# Mutating a minibinder against a phage baseplate plug protein

The target was a phage baseplate plug family protein from Enterobacterales.

Target sequence: MTSSVSRLPLTTENQEFDSSISGVTYKFRLLWRGEFWTLDMMDSSGDAIINGIPLVTGVDLLGQYAHLSLGFSLYVINSTGDDDPTDTTLGVTSNLYIVTE

Starting minibinder: MSFEERLERRMKKAERFIEKAKDIEDFEIGLLLKLLYIISEEYRRGVEYDGEEIFGKNKDNPKVKEAAERLKKYFPYTPKKNAPKTEEDLLKLQ

Backbone model:
Amino acid sequence: MTSSVSRLPLTTENQEFDSSISGVTYKFRLLWRGEFWTLDMMDSSGDAIINGIPLVTGVDLLGQYAHLSLGFSLYVINSTGDDDPTDTTLGVTSNLYIVTE
Amino acid sequence: MSFEERLERRMKKAERFIEKAKDIEDFEIGLLLKLLYIISEEYRRGVEYDGEEIFGKNKDNPKVKEAAERLKKYFPYTPKKNAPKTEEDLLKLQ
């Protein structure tokens, strides 16, 4: 069994983009909520799978959604410390990583 | 920064968001934010979390109670190994 790791190429702007994970296309939307970021995850048709996932270091962002059997985990890692991403650090020092099984 | 100081700062951020919440989705986001903060610090401390702490000073607000009930369907307590903290930690998963 092997895991693979990839990084979503984010910027410090609100953004929406497609990403293929293990052959499945998802739409992701990053929104700055004034003091923290949230991630929306949608299927290829734009229908919501999970909305409003806060970006927090130190936790699998999808840990409460094991029942969805998505097949991957999401982690935020800050290269300079433990702080959560801000509107100046997302995609710069604080990055979102996908870990697939 | 100490564990307690870090969690307190995080929780105040979530409380400010909840205070401005206008619909059930905002309350859910705020409660999930509090939950993720607690889980993140629990992994650092090795302390089990039972879920009741996310209510805090909002426990009498009907919208917070409704949001919490919607979230509880998806909150199995699952002890996990520590989340990766660095890119090097991620590589160890491969």

All structures and binding effects described here were computed predictions, not measurements.

1. For F27K with L35Q, the predicted binding verdict was strongly unfavorable. On binder helix 2, L35 had rested against target Q64, which the glutamine only grazed, and binder Y74 lost target H67. Position 27 had no lasting target contact as either residue. These small changes hardly explained so large a drop, and the starting sequence remained the working design.

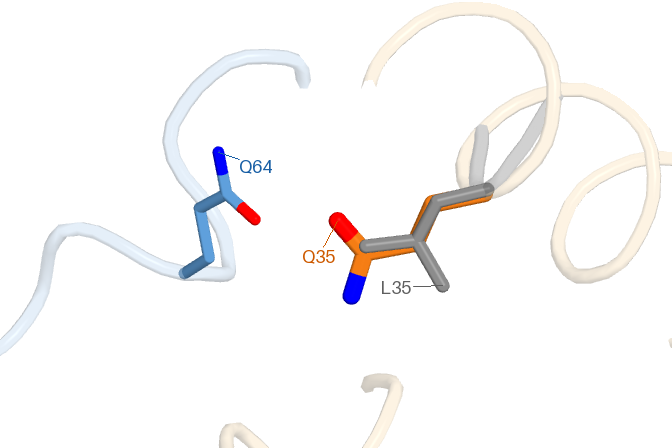
L35Q beside target Q64, with the old side chain gray, the new one orange and target residues blue. Only one of the repeated predictions is pictured each time, with dashes for its possible hydrogen bonds; only those that persist from model to model count as bonds in the text.

2. In a word, the prediction for R44K with K80L was neutral. On binder helix 2, R44 had packed against target D82 and formed a salt bridge with it, whereas lysine did neither. Loop position 80 had no stable contact before or after. The salt bridge therefore seemed dispensable, and the variant was not kept.

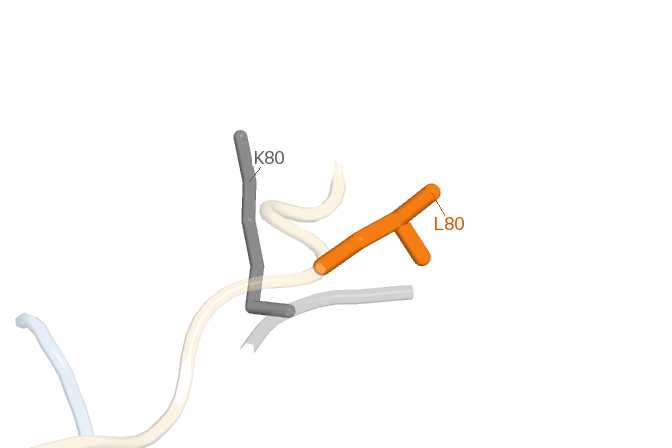
K80L, with no target residue near enough to be drawn.

3. The computed effect of I24P with K80L on binding was negligible. Neither isoleucine nor proline at position 24, in binder helix 2, engaged the target. This time binder L80 reached target G63, and binder D26 gained a salt bridge to target R33, but the added contacts brought no clear benefit. The working design stayed unchanged.

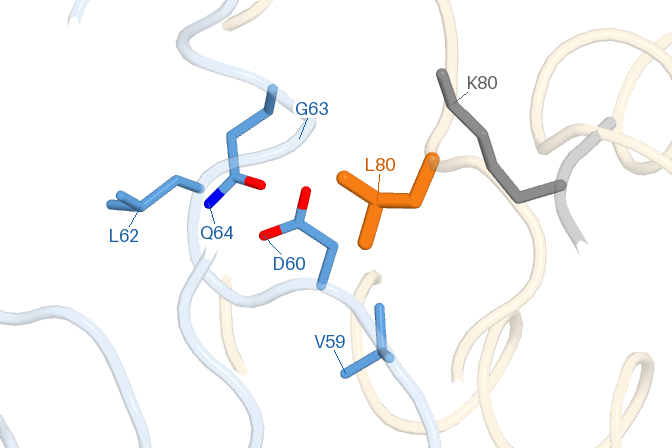
K80L near target V59, D60, G63 and Q64, with the old binder laid onto the new pose.

4. Against the working design, the R6Y and S40A variant roughly tied on predicted affinity and was set aside. On binder helix 1, Y6 kept arginine's hydrogen bond to the target D82 backbone but lost the salt bridge to target D83. On helix 2, A40 still touched target G58 but lacked the hydroxyl that had bonded to the target T57 backbone. New polar contacts from binder K13 and Y37 to target D84 may have compensated.

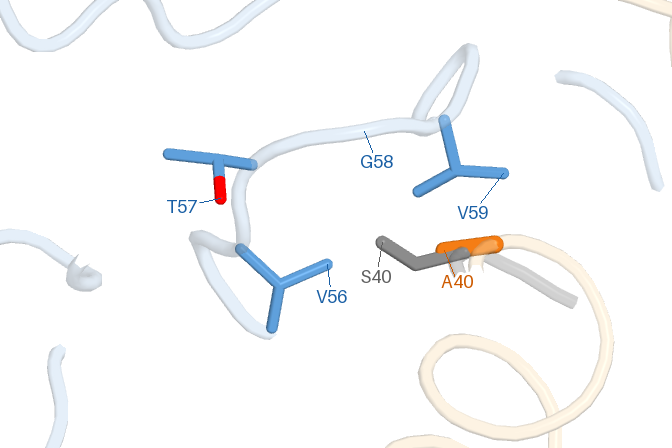
S40A beside target V56, T57, G58 and V59.

5. The affinity of the L32N and Y74L variant was estimated to be close to that of the working design. On binder helix 2, N32 preserved leucine's contact with target P54, and its amide added a hydrogen bond to target Q64, possibly offsetting the loss of nonpolar surface. Binder loop residue 74 shifted from target H67 to Y65. Neither mutation was carried forward.

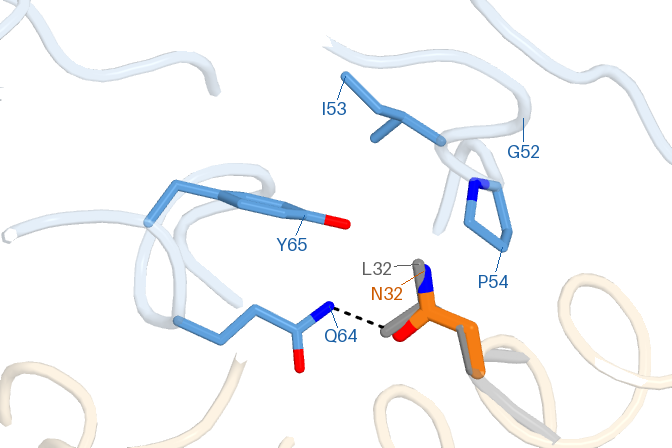
L32N among target G52, I53, P54, Q64 and Y65.

6. Under F17N and S40V, modelled affinity moved sharply downward, and the pair was discarded. F17, on binder helix 1, had lain against target R33 and F36, while binder S40 had fitted against target T57 and G58. The variant could not be placed reliably, so its contacts were unknown. Losing the aromatic ring or crowding the target backbone with a branched valine could each have been responsible.

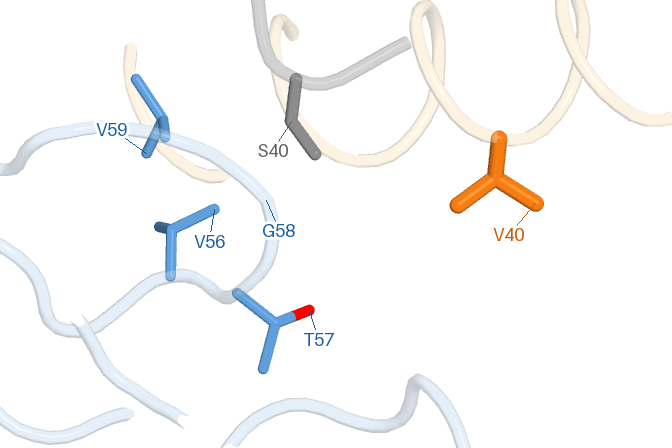
S40V near target V56, T57, G58 and V59, with the variant laid onto the earlier design's pose.

7. For R10V with L33Q, the computed verdict on binding was heavily unfavorable. R10, on binder helix 1, had hydrogen-bonded to target T57 and paired with target D84, which valine's side chain cannot do. L33, on helix 2, had covered target F36 and P54, a nonpolar patch probably ill suited to glutamine. No dependable binding arrangement emerged, the two effects could not be separated, and both mutations were dropped.

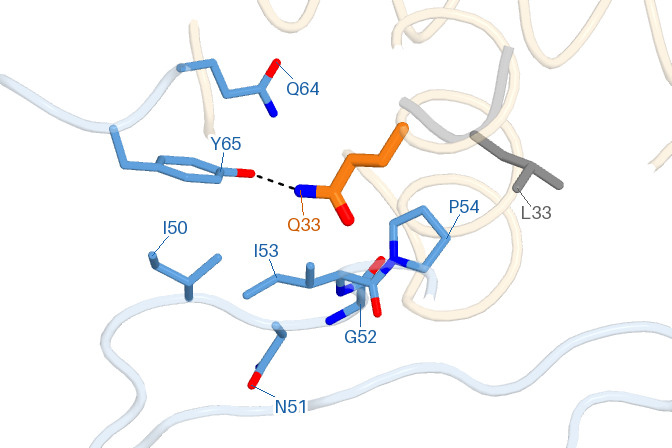
L33Q with nearby target residues, including G52, I53, P54 and Y65.

8. Summed up in a word, predicted binding with R44K and F75P was better. Binder K44 retained the salt bridge to target D82 but not arginine's packing. In the binder loop, F75 had made no lasting contact, whereas P75 took over from Y74 against target H67. Proline restricts the backbone and may have shaped this loop favorably. R44K had appeared in a neutral pair in variant 2, which pointed toward F75P without isolating it. This variant became the working design.

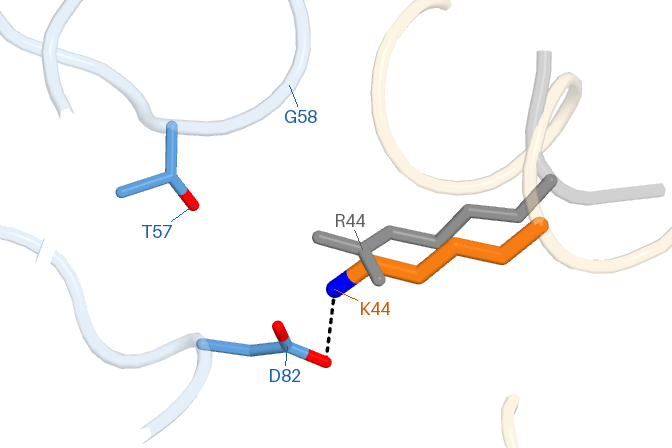
R44K near target T57, G58 and D82.

9. The expected effect of Y74N with Y77P on binding was unfavorable, and neither was retained. In the working design's loop, Y74 now lay against target Y65, while Y77 met target G63 and Q64 and hydrogen-bonded to the target D60 backbone. Binder P77 kept the packing but lost that bond, and N74 spread across target Q64, Y65 and H67. Binder E87 also lost its bond to target Y97. The missing bonds and rings may have outweighed contacts gained elsewhere.

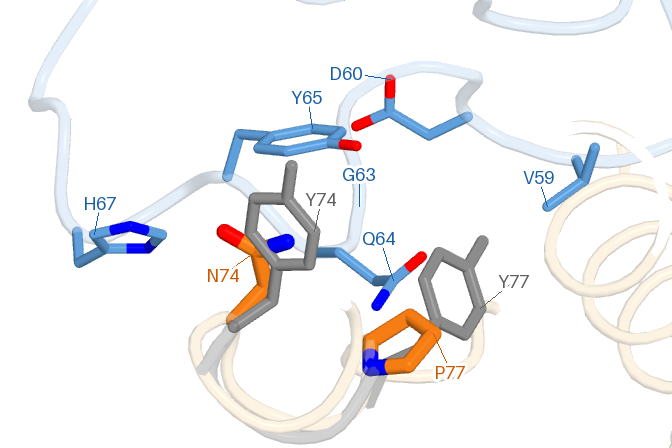
Y77P and Y74N near target D60, G63, Q64, Y65 and H67.

10. Against the working design, the K13A and Y74F variant lost on predicted affinity and was rejected. On binder helix 1, A13 still touched target E35, and loop residue F74 still met target Y65, although binder R6 lost its bond to the target D82 backbone. Removing a positive charge beside an acidic target residue was a plausible cost, but the nearly unchanged contacts left the cause uncertain.

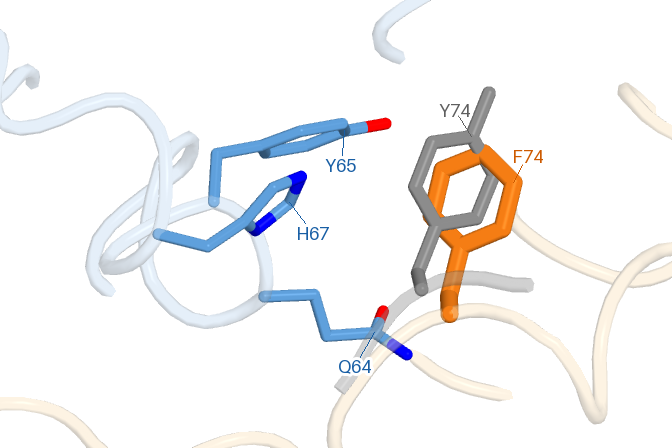
Y74F beside target Q64, Y65 and H67.

11. The affinity of the Y37R and A83M variant was estimated to be lower than that of the working design, which stayed in place. On binder helix 2, R37 kept tyrosine's contact with target V56 and added a salt bridge to target D84. However, binder R6 let go of target D82 and D83 as binder R10 engaged D82, suggesting that the arginines competed for one acidic patch. In the binder loop, M83 kept target G58 and V59 but lost alanine's contact with target Y75, perhaps because it was too bulky.

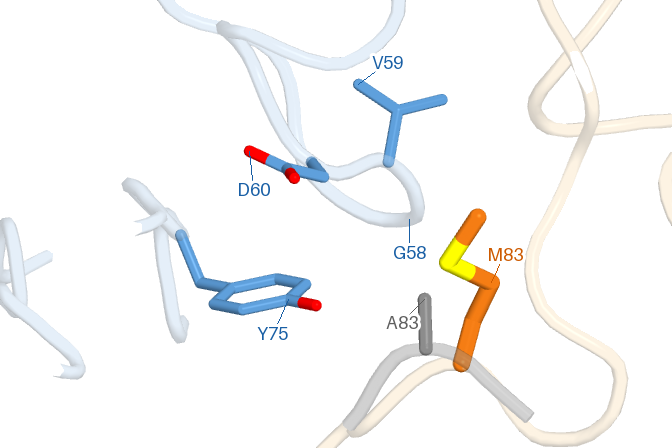
A83M near target G58, V59, D60 and Y75.

12. Under F17D and Q94I, predicted affinity fell steeply, and neither mutation went forward. Binder F17 had contacted target R33 and F36, and the binder's last residue, Q94, had leaned on target V5. The new complex was too uncertain to interpret. As in variant 6, a polar replacement for F17 accompanied a large loss, suggesting a need for nonpolar bulk there, although each case included a second mutation.

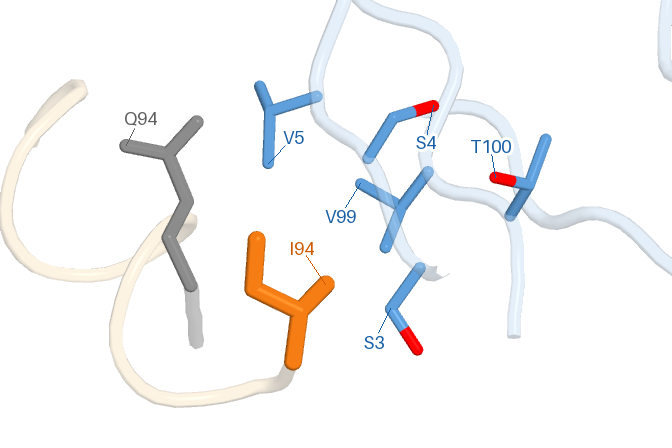
Q94I near target S3, V5 and V99.

13. For I29A with L32F, both on binder helix 2, the modelled binding verdict was unfavorable. I29 had spanned target F36 and G52, whereas alanine touched target R33 and F36. The larger F32 extended beyond target P54 to G52, I53 and Y65. Polar contacts also rearranged, with binder R6 losing target D83 and binder K13 gaining target D84. The ring may have fitted poorly, or failed to replace the packing lost with isoleucine. The working design was retained.

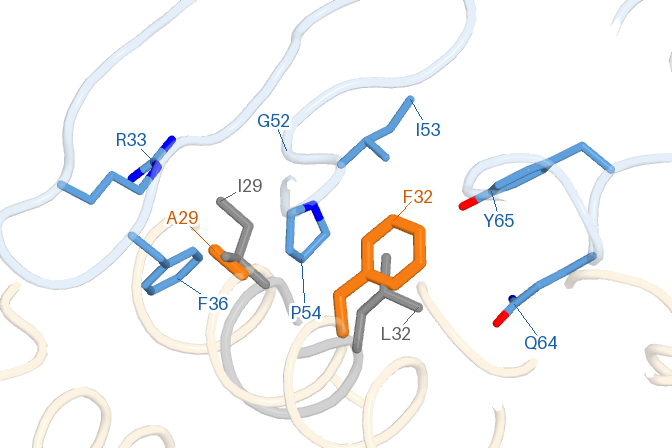
L32F and I29A among target R33, F36, G52, I53, P54 and Y65.

14. The one-word prediction for L35Q with K80L was better. Binder K80 had only brushed target S73, while leucine settled against target V59, a sensible nonpolar pairing. Binder position 35 skimmed target Q64 both before and after. Binder Y74 gained target Q64 and H67, although binder P75 left H67, I39 left target V59, and S40 traded its bond to target T57 for packing on G58. K80L had been in neutral pairs earlier, so any benefit may have depended on the P75 loop. The tolerance of L35Q here also cast suspicion on F27K in variant 1. Both mutations joined the working design.

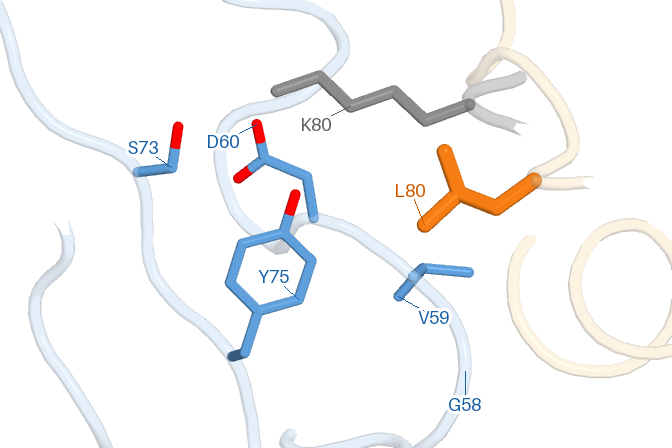
K80L near target G58, V59, D60, S73 and Y75.

15. The calculated effect of K85E with L90I on binding was unfavorable, so both were left out. On binder helix 4, L90 had nestled among target V5, Y75, I77, Y97 and V99, and the differently branched isoleucine missed I77. Binder loop residue K85 had lightly touched target I77, N78 and D82, but glutamate grazed only I77. Binder Y77 also lost its hold on target L61. Poorer shape matching or repulsion from target D82 could have contributed.

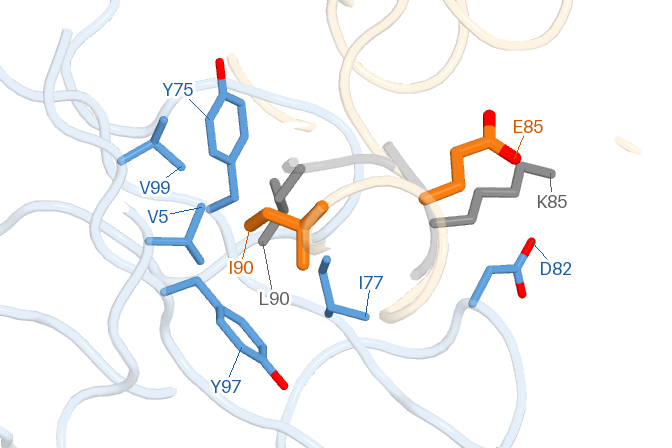
L90I and K85E near target V5, Y75, I77, D82, Y97 and V99.

16. Against the working design, the R10F and L36K variant lost badly on predicted affinity and was not adopted. Binder F10 lay against target V56 and D84 but gave up arginine's hydrogen bond to T57 and salt bridge to D84. On binder helix 2, K36 kept leucine's contacts with target P54 and V56 and bonded to the target L61 backbone, which binder Y77 released. Both the lost polar contacts and a charge placed on a nonpolar surface were plausible penalties.

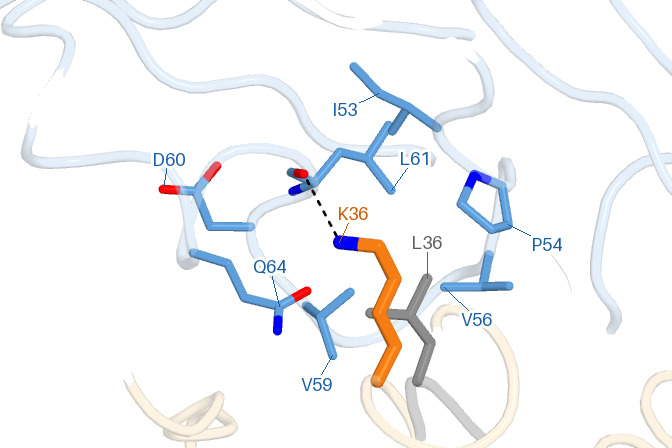
L36K among target P54, V56, V59, L61 and Q64.

The best design overall was variant 14, carrying L35Q, R44K, F75P and K80L. It was predicted to bind far better than the starting design, with a confidently modelled interface.

Final sequence: MSFEERLERRMKKAERFIEKAKDIEDFEIGLLLKQLYIISEEYKRGVEYDGEEIFGKNKDNPKVKEAAERLKKYPPYTPLKNAPKTEEDLLKLQ

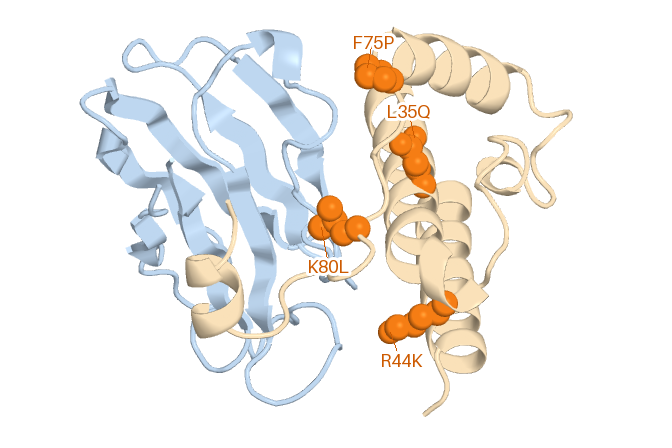
The final complex, with the target pale blue, the binder pale orange and side chains that differ from the start as orange spheres.

For this target, the predictions favored a nonpolar center, with binder F17, I29, L33 and L36 covering target F36, G52, P54 and V56. Beside it they favored basic side chains: binder R10 toward target T57 and D84, and binder K13 and R16 toward target E35. The preferred binder loop combined proline at 75, tyrosines at 74 and 77 along target D60 to H67, leucine at 80 against target V59, and a small alanine at 83. Binder L90 suited the patch around target I77 and Y97.

Binder positions 6, 32, 40 and 44 tolerated at least some substitution. Because mutations came in pairs, all single-position preferences remained inferences. The predictions argued most strongly against variants that put polar or charged residues at binder positions 17, 33 or 36, removed R10, or replaced F27 with lysine, even though F27 had no steady contact with the target.